Designing a minibinder against the flagellar chaperone FliS

A tryptophan stands out at this site on FliS, the flagellar secretion chaperone from Clostridia. It sits on a largely helical surface that mixes leucines and alanines with acidic side chains. The binder is a 65-residue miniprotein with three helices. Nothing here is measured: all structures and outcomes are computed predictions.

Target sequence: MNNSYRAYMQSQVMTAPKEKLVIMMYDGILRFARGAKEACLRNDIEEANRNLIKAQSIVGELMGSLNFEAGDIAKSLFLLYDYMHRRLIEANVKKDPEIIEEVCGMAAELKEAWQQSLKALKEAPTEADAGG

Starting binder: MDKERLDNIFSGAFKILDIASRYTGIDVKKEKKRLKKMYKYYMSLEDITDDELRYLAFFLLAIGT

Folding the sequences together gives this model.
Amino acid sequence: MNNSYRAYMQSQVMTAPKEKLVIMMYDGILRFARGAKEACLRNDIEEANRNLIKAQSIVGELMGSLNFEAGDIAKSLFLLYDYMHRRLIEANVKKDPEIIEEVCGMAAELKEAWQQSLKALKEAPTEADAGG
Amino acid sequence: MDKERLDNIFSGAFKILDIASRYTGIDVKKEKKRLKKMYKYYMSLEDITDDELRYLAFFLLAIGT
């Protein structure tokens, strides 16, 4: 059981750093959702539509990129992204800045969680165990 | 020791489960139990490489290839 996780991880070849791509996607959601909120507040319906569609597209890309080999976490992320996607659609129908702000909060929290995990990859002040 | 690095990886994954539960109302107890088993396993290892930590972080965050 436990060795299967390690063996699976070692068999996955990561040829490019993907950590920045996910952060950029969350930043994109935040950028377009905030732009849509501003447009809603000034009654610029066409600009609100354009920004919300872009935010929806990024959430859809996150859903489509999920690795369901990760099991239960992928299912939880899928449901969360599906909720975000549905809220963005509703925000666009209603031009409701409060729904947009809810999604902004979600994207910001997700970005922070990813950044917490990625600290392990960026901070390597400890040398490898050269003494062993 | 890689204890702090493992803590960072798993803390992010636990936060994601909490976020999902809070916003959607789904029960994440099964997922948390599995995550705790993985954490205990990796904490028992002595020689985790940087590549293994990278793959683990991507796996727990369900990143596709």
């Amino acid at each position: 059981m436990n060795n299967s996780y390690r063996a699976y991880m070692q068999s996955q070849v990561m040829t490019a750093p993907k950590e920045k791509l996910v952060i950029m996607m969350y930043d994109g959601i935040l950028r377009f959702a905030r732009g849509a909120k501003e447009a809603c507040l000034r009654n610029d319906i066409e600009e609100a539509n354009r920004n919300l569609i872009k935010a929806q597209s990024i959430v859809g890309e996150l859903m489509g990129s999920l690795n369901f080999e990760a099991g239960d976490i992928a299912k939880s992320l899928f449901l969360l992204y599906d909720y975000m996607h549905r809220r963005l659609i509703e925000a666009n129908v209603k031009k409701d800045p409060e729904i947009i702000e809810e999604v902004c909060g979600m994207a910001a929290e997700l970005k922070e969680a990813w950044q917490q995990s990625l600290k392990a990859l960026k901070e390597a002040p400890t040398e490898a165990d050269a003494g062993g | 020791m890689d204890k702090e690095r493992l803590d960072n990886i798993f803390s992010g994954a636990f936060k994601i489960l909490d976020i999902a539960s809070r916003y959607t109302g789904i029960d994440v107890k099964k997922e948390k139990k599995r995550l705790k088993k993985m954490y205990k396993y990796y904490m028992s290892l002595e020689d985790i490489t940087d590549d293994e930590l990278r793959y683990l972080a991507f796996f727990l965050l369900a990143i596709g290839t």

In the starting model, binder helix 1 lies across target Leu80, Glu109, Ala113 and Ala120, and helix 2 meets target Asp72. Helix 3 and the loop after it reach target Trp114, Glu19 and Asn67. All mutations are in the binder, and target residues are always labelled as such.

The first variant changes Arg5 to Glu, Ile9 to Leu and Leu45 to Ala, and it scores about level with the start. On helix 1, Glu5 still touches target Ala120 but lacks the arginine's hydrogen bond to that backbone. Leu9 keeps the backbone hydrogen bond to target Ser117 and shifts its packing there from target Ala120. Loop position 45 has no steady contact either way. The starting design remains the running best.

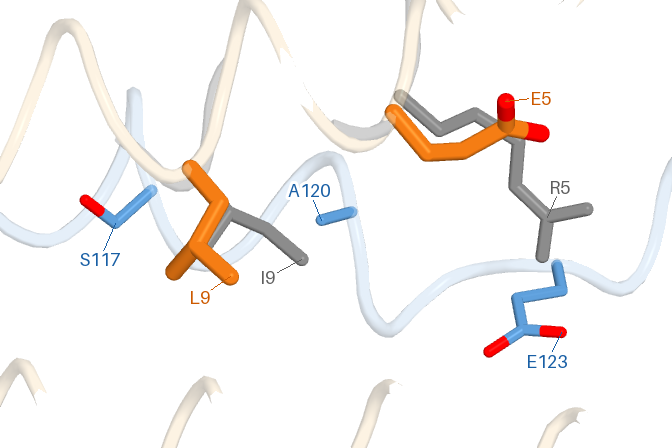
Ile9 to Leu and Arg5 to Glu, with old side chains in gray, new ones in orange, and target Ser117, Ala120 and Glu123 in blue. These views use one predicted model apiece and draw its polar contacts as dashes; a bond that most other predictions lack is treated as absent in the text.

Changing Leu61 to Phe raises computed binding. The leucine, on helix 3, rests against target Trp114 and Ser117, whereas the phenylalanine meets target Tyr26, Ala113 and Trp114. Nearby Ala57 also gains contact with the tryptophan. A larger, flat ring probably fills this aromatic corner more completely than a branched chain does. This variant becomes the running best.

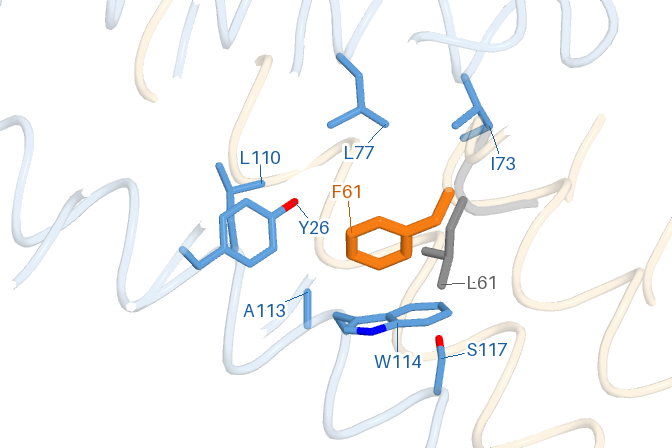
Leu61 to Phe among target residues including Tyr26, Ala113, Trp114 and Ser117.

With Leu45 to Val, Phe61 to Tyr and Ala62 to Gly, the design is predicted to bind far worse. Tyr61 makes hydrogen bonds to target Ser117 and the target Ala113 backbone, but loses target Tyr26. Gly62, in the loop after helix 3, gives up packing against target Ala74, and Val45 has no steady contact. The new hydrogen bonds may not repay the lost packing and the cost of burying a hydroxyl, though this variant cannot separate the mutations.

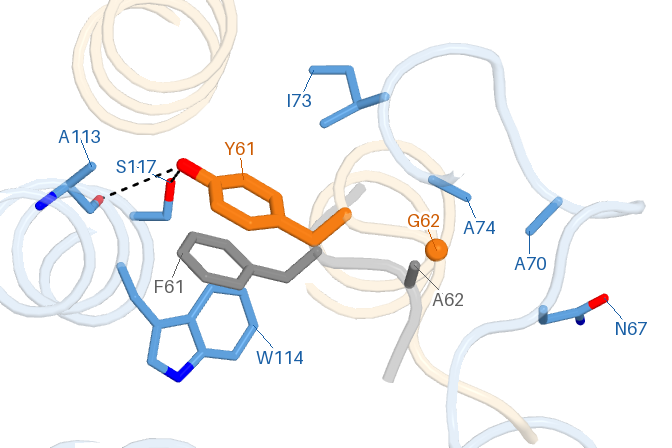
Phe61 to Tyr and Ala62 to Gly near target Asn67, Ala74, Ala113, Trp114 and Ser117.

Met38 to Ile leaves predicted affinity about where it is. The methionine, on helix 2, has no steady partner on the target, while the isoleucine reaches target Tyr5. An added contact need not improve a design, and Met38 stays.

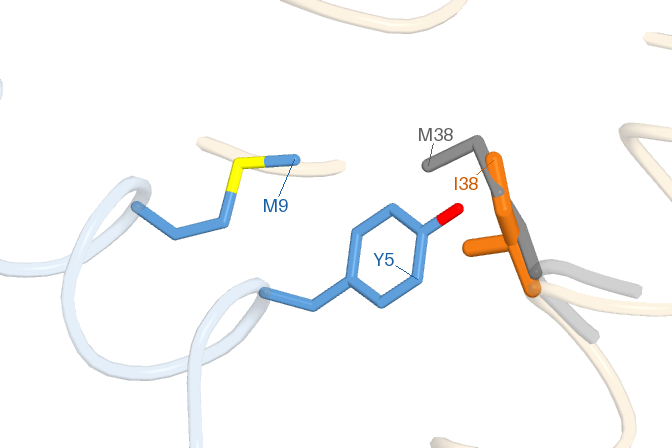
Met38 to Ile beside target Tyr5 and Met9.

Combining Glu52 to Leu, Phe58 to Pro and Ala62 to Leu sends computed binding sharply down. Phe58 lies against target Lys18, Glu19 and Trp114, and proline holds none of them. Proline also lacks the amide hydrogen that a helical backbone uses, so it may distort helix 3. Leu62 adds contacts with target Ala70, Ile73 and Leu77, while position 52 has no steady contact before or after. Losing the ring is a plausible cause, but the effect of Leu62 alone is unknown.

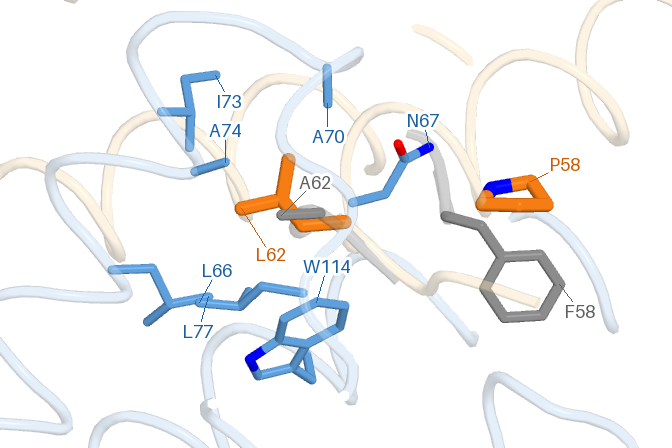
Ala62 to Leu and Phe58 to Pro with target Ala70, Ile73, Ala74, Leu77 and Trp114.

A variant carrying Glu46 to Asn, Ala57 to Arg and Phe59 to Pro scores far below the running best. Arg57 trades the alanine's contact with target Trp114 for a salt bridge to target Glu19, but Arg54 loses its own bridge to that glutamate. Phe59 had covered target Glu69 and Ala70, whereas Pro59 only grazes the surface. Loop position 46 stays out of steady contact. The new ion pair seems merely to replace an old one, while the proline removes packing and may strain helix 3.

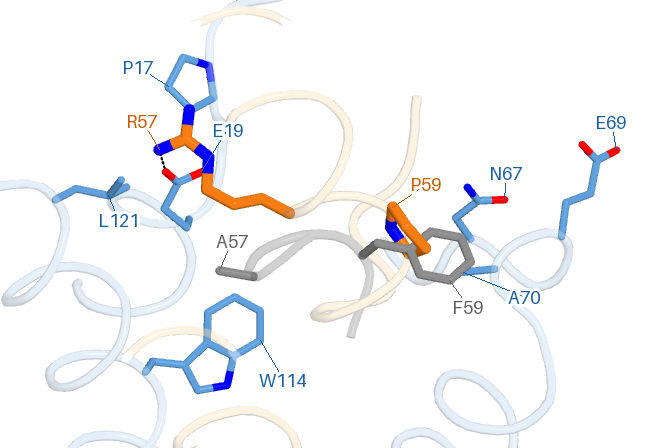
Ala57 to Arg and Phe59 to Pro near target Glu19, Glu69, Ala70, Trp114 and Leu121.

On its own, Ala62 to Gly is expected to hurt. The backbone hydrogen bond with target Asn67 survives, but the contact with target Ala74 goes, as does that between Phe59 and target Glu69. The alanine methyl probably fills a small space and steadies the loop. The drop is smaller than when Val45 and Tyr61 accompany this glycine, which suggests that those mutations add a cost, more likely through the interfacial tyrosine.

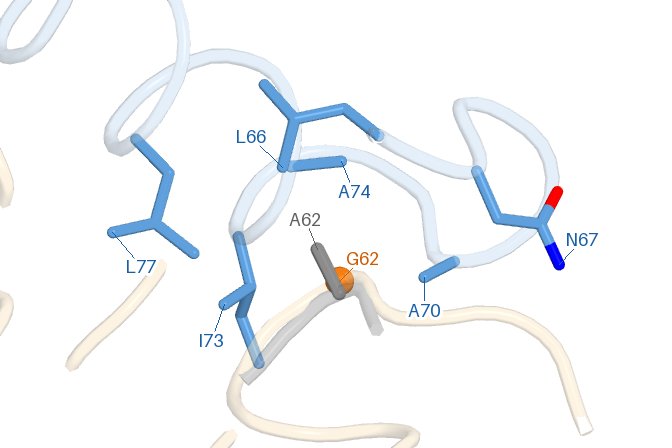
Ala62 to Gly beside target Asn67, Ala70, Ile73 and Ala74.

When Leu60 goes to Ile, predicted affinity decreases. Both side chains only brush target Ile73, so the contacts do not explain the result. One possibility is that isoleucine, which branches close to the backbone, fits this part of helix 3 less comfortably.

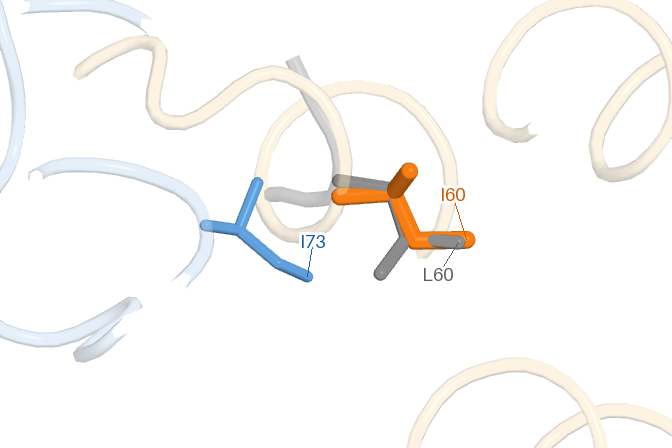
Leu60 to Ile next to target Ile73.

Ile19 to Asn, Leu45 to Ile and Tyr55 to His together make no clear difference to computed binding. Ile19, on helix 1, touches target Leu80, Glu109 and Leu110. Asn19 keeps target Leu80 and hydrogen bonds to the glutamate, which may offset the lost nonpolar contact. Positions 45 and 55 have no steady target partners. The running best still carries only Leu61 to Phe.

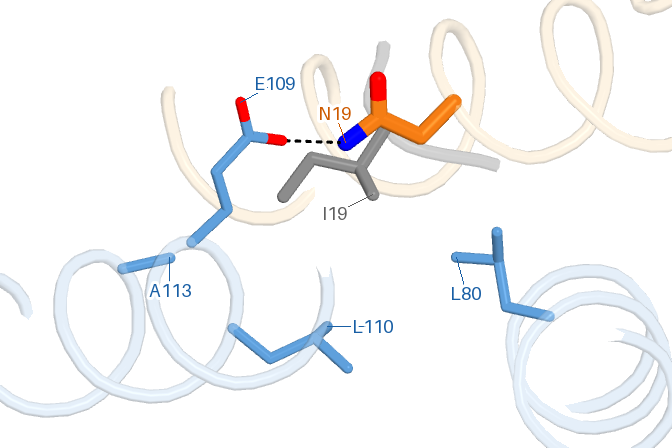
Ile19 to Asn with target Leu80, Glu109, Leu110 and Ala113.

Ile16 to Val scores about the same as the running best. The shorter side chain on helix 1 still reaches target Leu77 but no longer target Ala113, so that contact appears dispensable. The variant is not adopted.

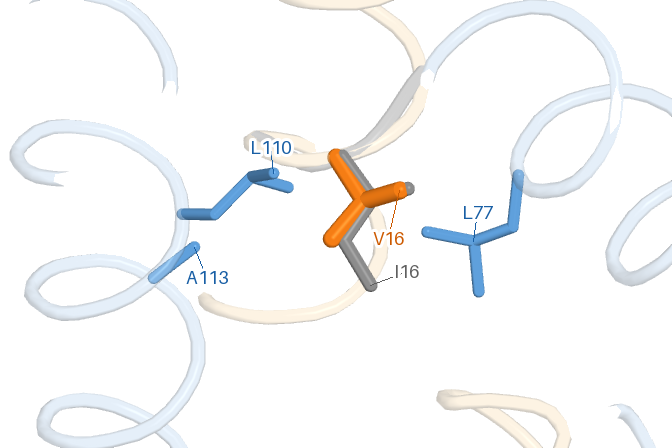
Ile16 to Val facing target Leu77, Leu110 and Ala113.

Joining Ile16 to Val with Asp50 to Gln and Gly64 to Lys is predicted to improve binding. Val16 now touches target Leu77 and Leu110. On helix 3, Asp50 only skims target Lys122, whereas Gln50 hydrogen bonds to the backbone of target Leu121. Lys64, in the closing loop, keeps the backbone hydrogen bond to target Lys18 and adds packing against target Asn67. Since the valine alone is neutral, the gain probably involves Gln50, Lys64 or both. All three enter the running best.

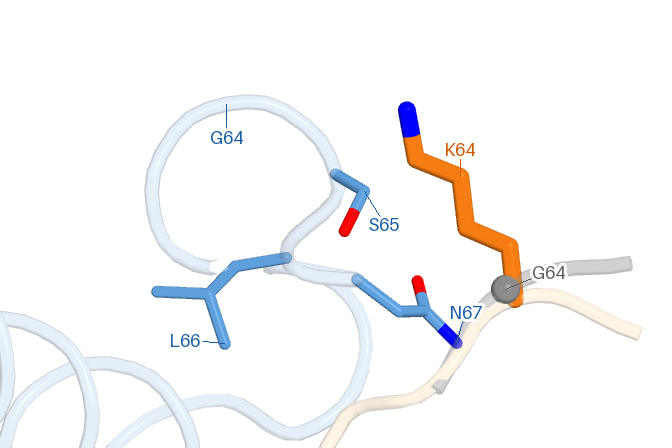
Binder Gly64 to Lys beside the target's own Gly64, Ser65, Leu66 and Asn67.

Computed binding holds steady with Thr24 to Ala. At this end of helix 1, alanine keeps target Tyr83 and lets go of target Leu80. Neighbouring Tyr23 shifts its packing from target Tyr83 toward target Gly105 and Glu109, perhaps compensating. The running best is unchanged.

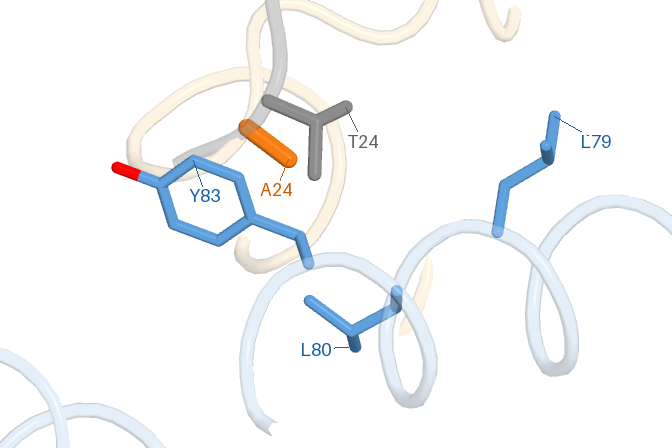
Thr24 to Ala near target Leu79, Leu80 and Tyr83.

Ser11 to Gly is expected neither to help nor to hurt. The serine on helix 1 leans on target Gln116, which glycine hardly reaches. That glutamine takes a hydrogen bond from Lys15 in place of one with Asn8, suggesting a polar edge that accepts different partners. Ser11 is retained.

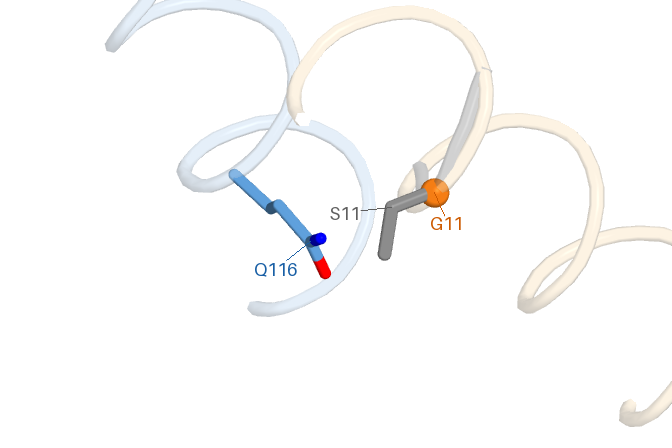
Ser11 to Gly beside target Gln116.

With Tyr23 to Leu, Arg54 to His and Lys64 to Glu, predicted affinity decreases steeply. The binder cannot be placed reliably on the target, so only the old contacts offer clues. Tyr23 hydrogen bonds to target Glu109 and lies against target Tyr83, Glu102 and Met106. Arg54 pairs with target Glu19, and the Lys64 backbone bonds to target Lys18. Leucine has no hydroxyl, histidine is shorter than arginine and mostly neutral, and glutamate reverses a charge. Several anchors may therefore weaken together, and none can be singled out.

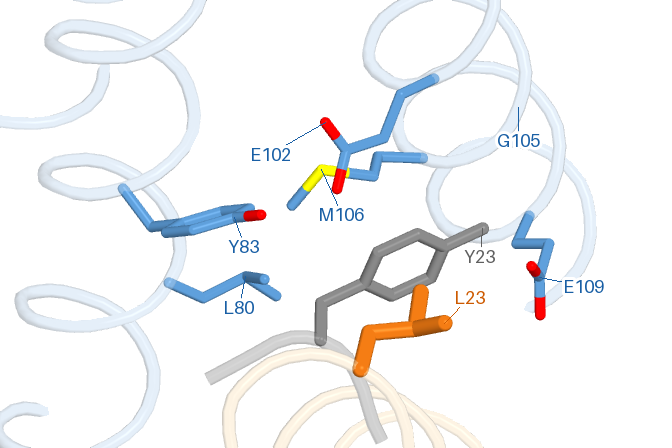
Tyr23 to Leu, with the variant laid onto the earlier design's pose, near target Tyr83, Glu102, Met106 and Glu109.

Asn8 to Met, Arg22 to Tyr and Lys64 to Phe give a variant that scores below the running best. Met8 packs along target Gln116, Lys119 and Ala120, bonding to the glutamine through its backbone. Tyr22 finds no steady partner where arginine formed a salt bridge with target Glu109. Phe64 spreads over target Ser65, Leu66 and Asn67 but loses the hydrogen bond to target Lys18. The lost polar links may outweigh the added packing.

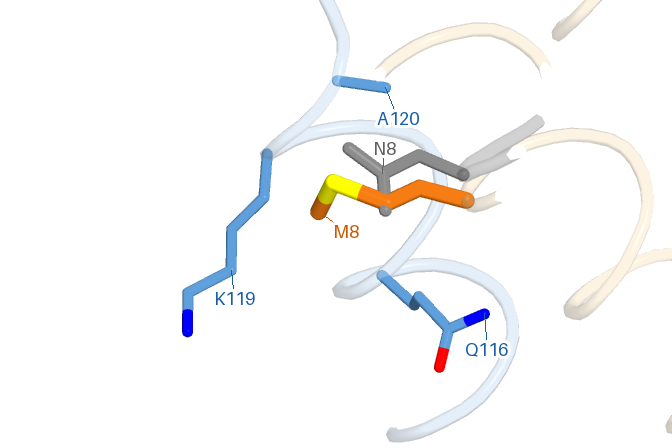
Asn8 to Met alongside target Gln116, Lys119 and Ala120.

After Arg5 to Lys, Thr24 to Ala and Glu31 to Ala, computed binding goes up. Lys5 touches target Ala120 as the arginine did, and Ala24 behaves much as it does alone. On helix 2, Glu31 had hydrogen bonded to target Ser76 while sitting against target Asp72. Ala31 drops that bond and contacts both target Asp72 and Ile73. Removing a negative charge beside an aspartate is a reasonable explanation, although no variant isolates it. All three mutations are kept.

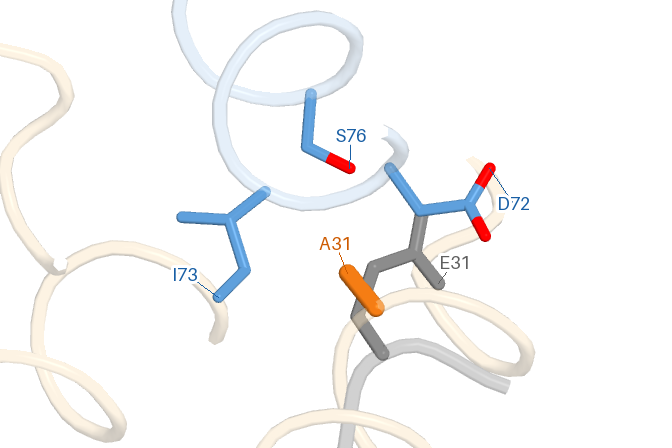
Glu31 to Ala near target Asp72, Ile73 and Ser76.

That variant is the overall best, with a confidently modelled interface, and it is predicted to bind far better than the start. It carries Arg5 to Lys, Ile16 to Val, Thr24 to Ala, Glu31 to Ala, Asp50 to Gln, Leu61 to Phe and Gly64 to Lys. The Gln50 hydrogen bond is not among its steady contacts.

Final binder: MDKEKLDNIFSGAFKVLDIASRYAGIDVKKAKKRLKKMYKYYMSLEDITQDELRYLAFFLFAIKT

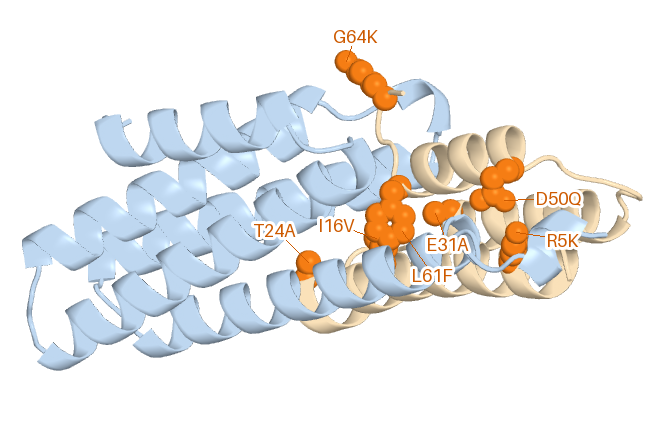
The whole final complex, with the target in pale blue, the binder in pale orange and side chains that differ from the start as orange spheres.

The predictions favor nonpolar packing around target Trp114, supplied by Ala57, Phe58, Phe61 and Ile63, with Phe59 covering target Glu69 and Ala70. The clearest preferences, each from a single mutation, are phenylalanine over leucine at 61, leucine over isoleucine at 60, and alanine over glycine at 62. On the weaker evidence of combined mutations, they favor arginines at 22 and 54 facing target Glu109 and Glu19, tyrosine at 23, lysine at 64, and a small uncharged residue at 31 beside target Asp72. Positions 5, 9, 11, 16, 19 and 24 tolerate the substitutions tried. The changes to avoid, judging from the variants predicted to bind worse, are prolines in helix 3, glycine at 62, probably a hydroxyl on the ring at 61, and replacements that break the salt bridges to the target's glutamates.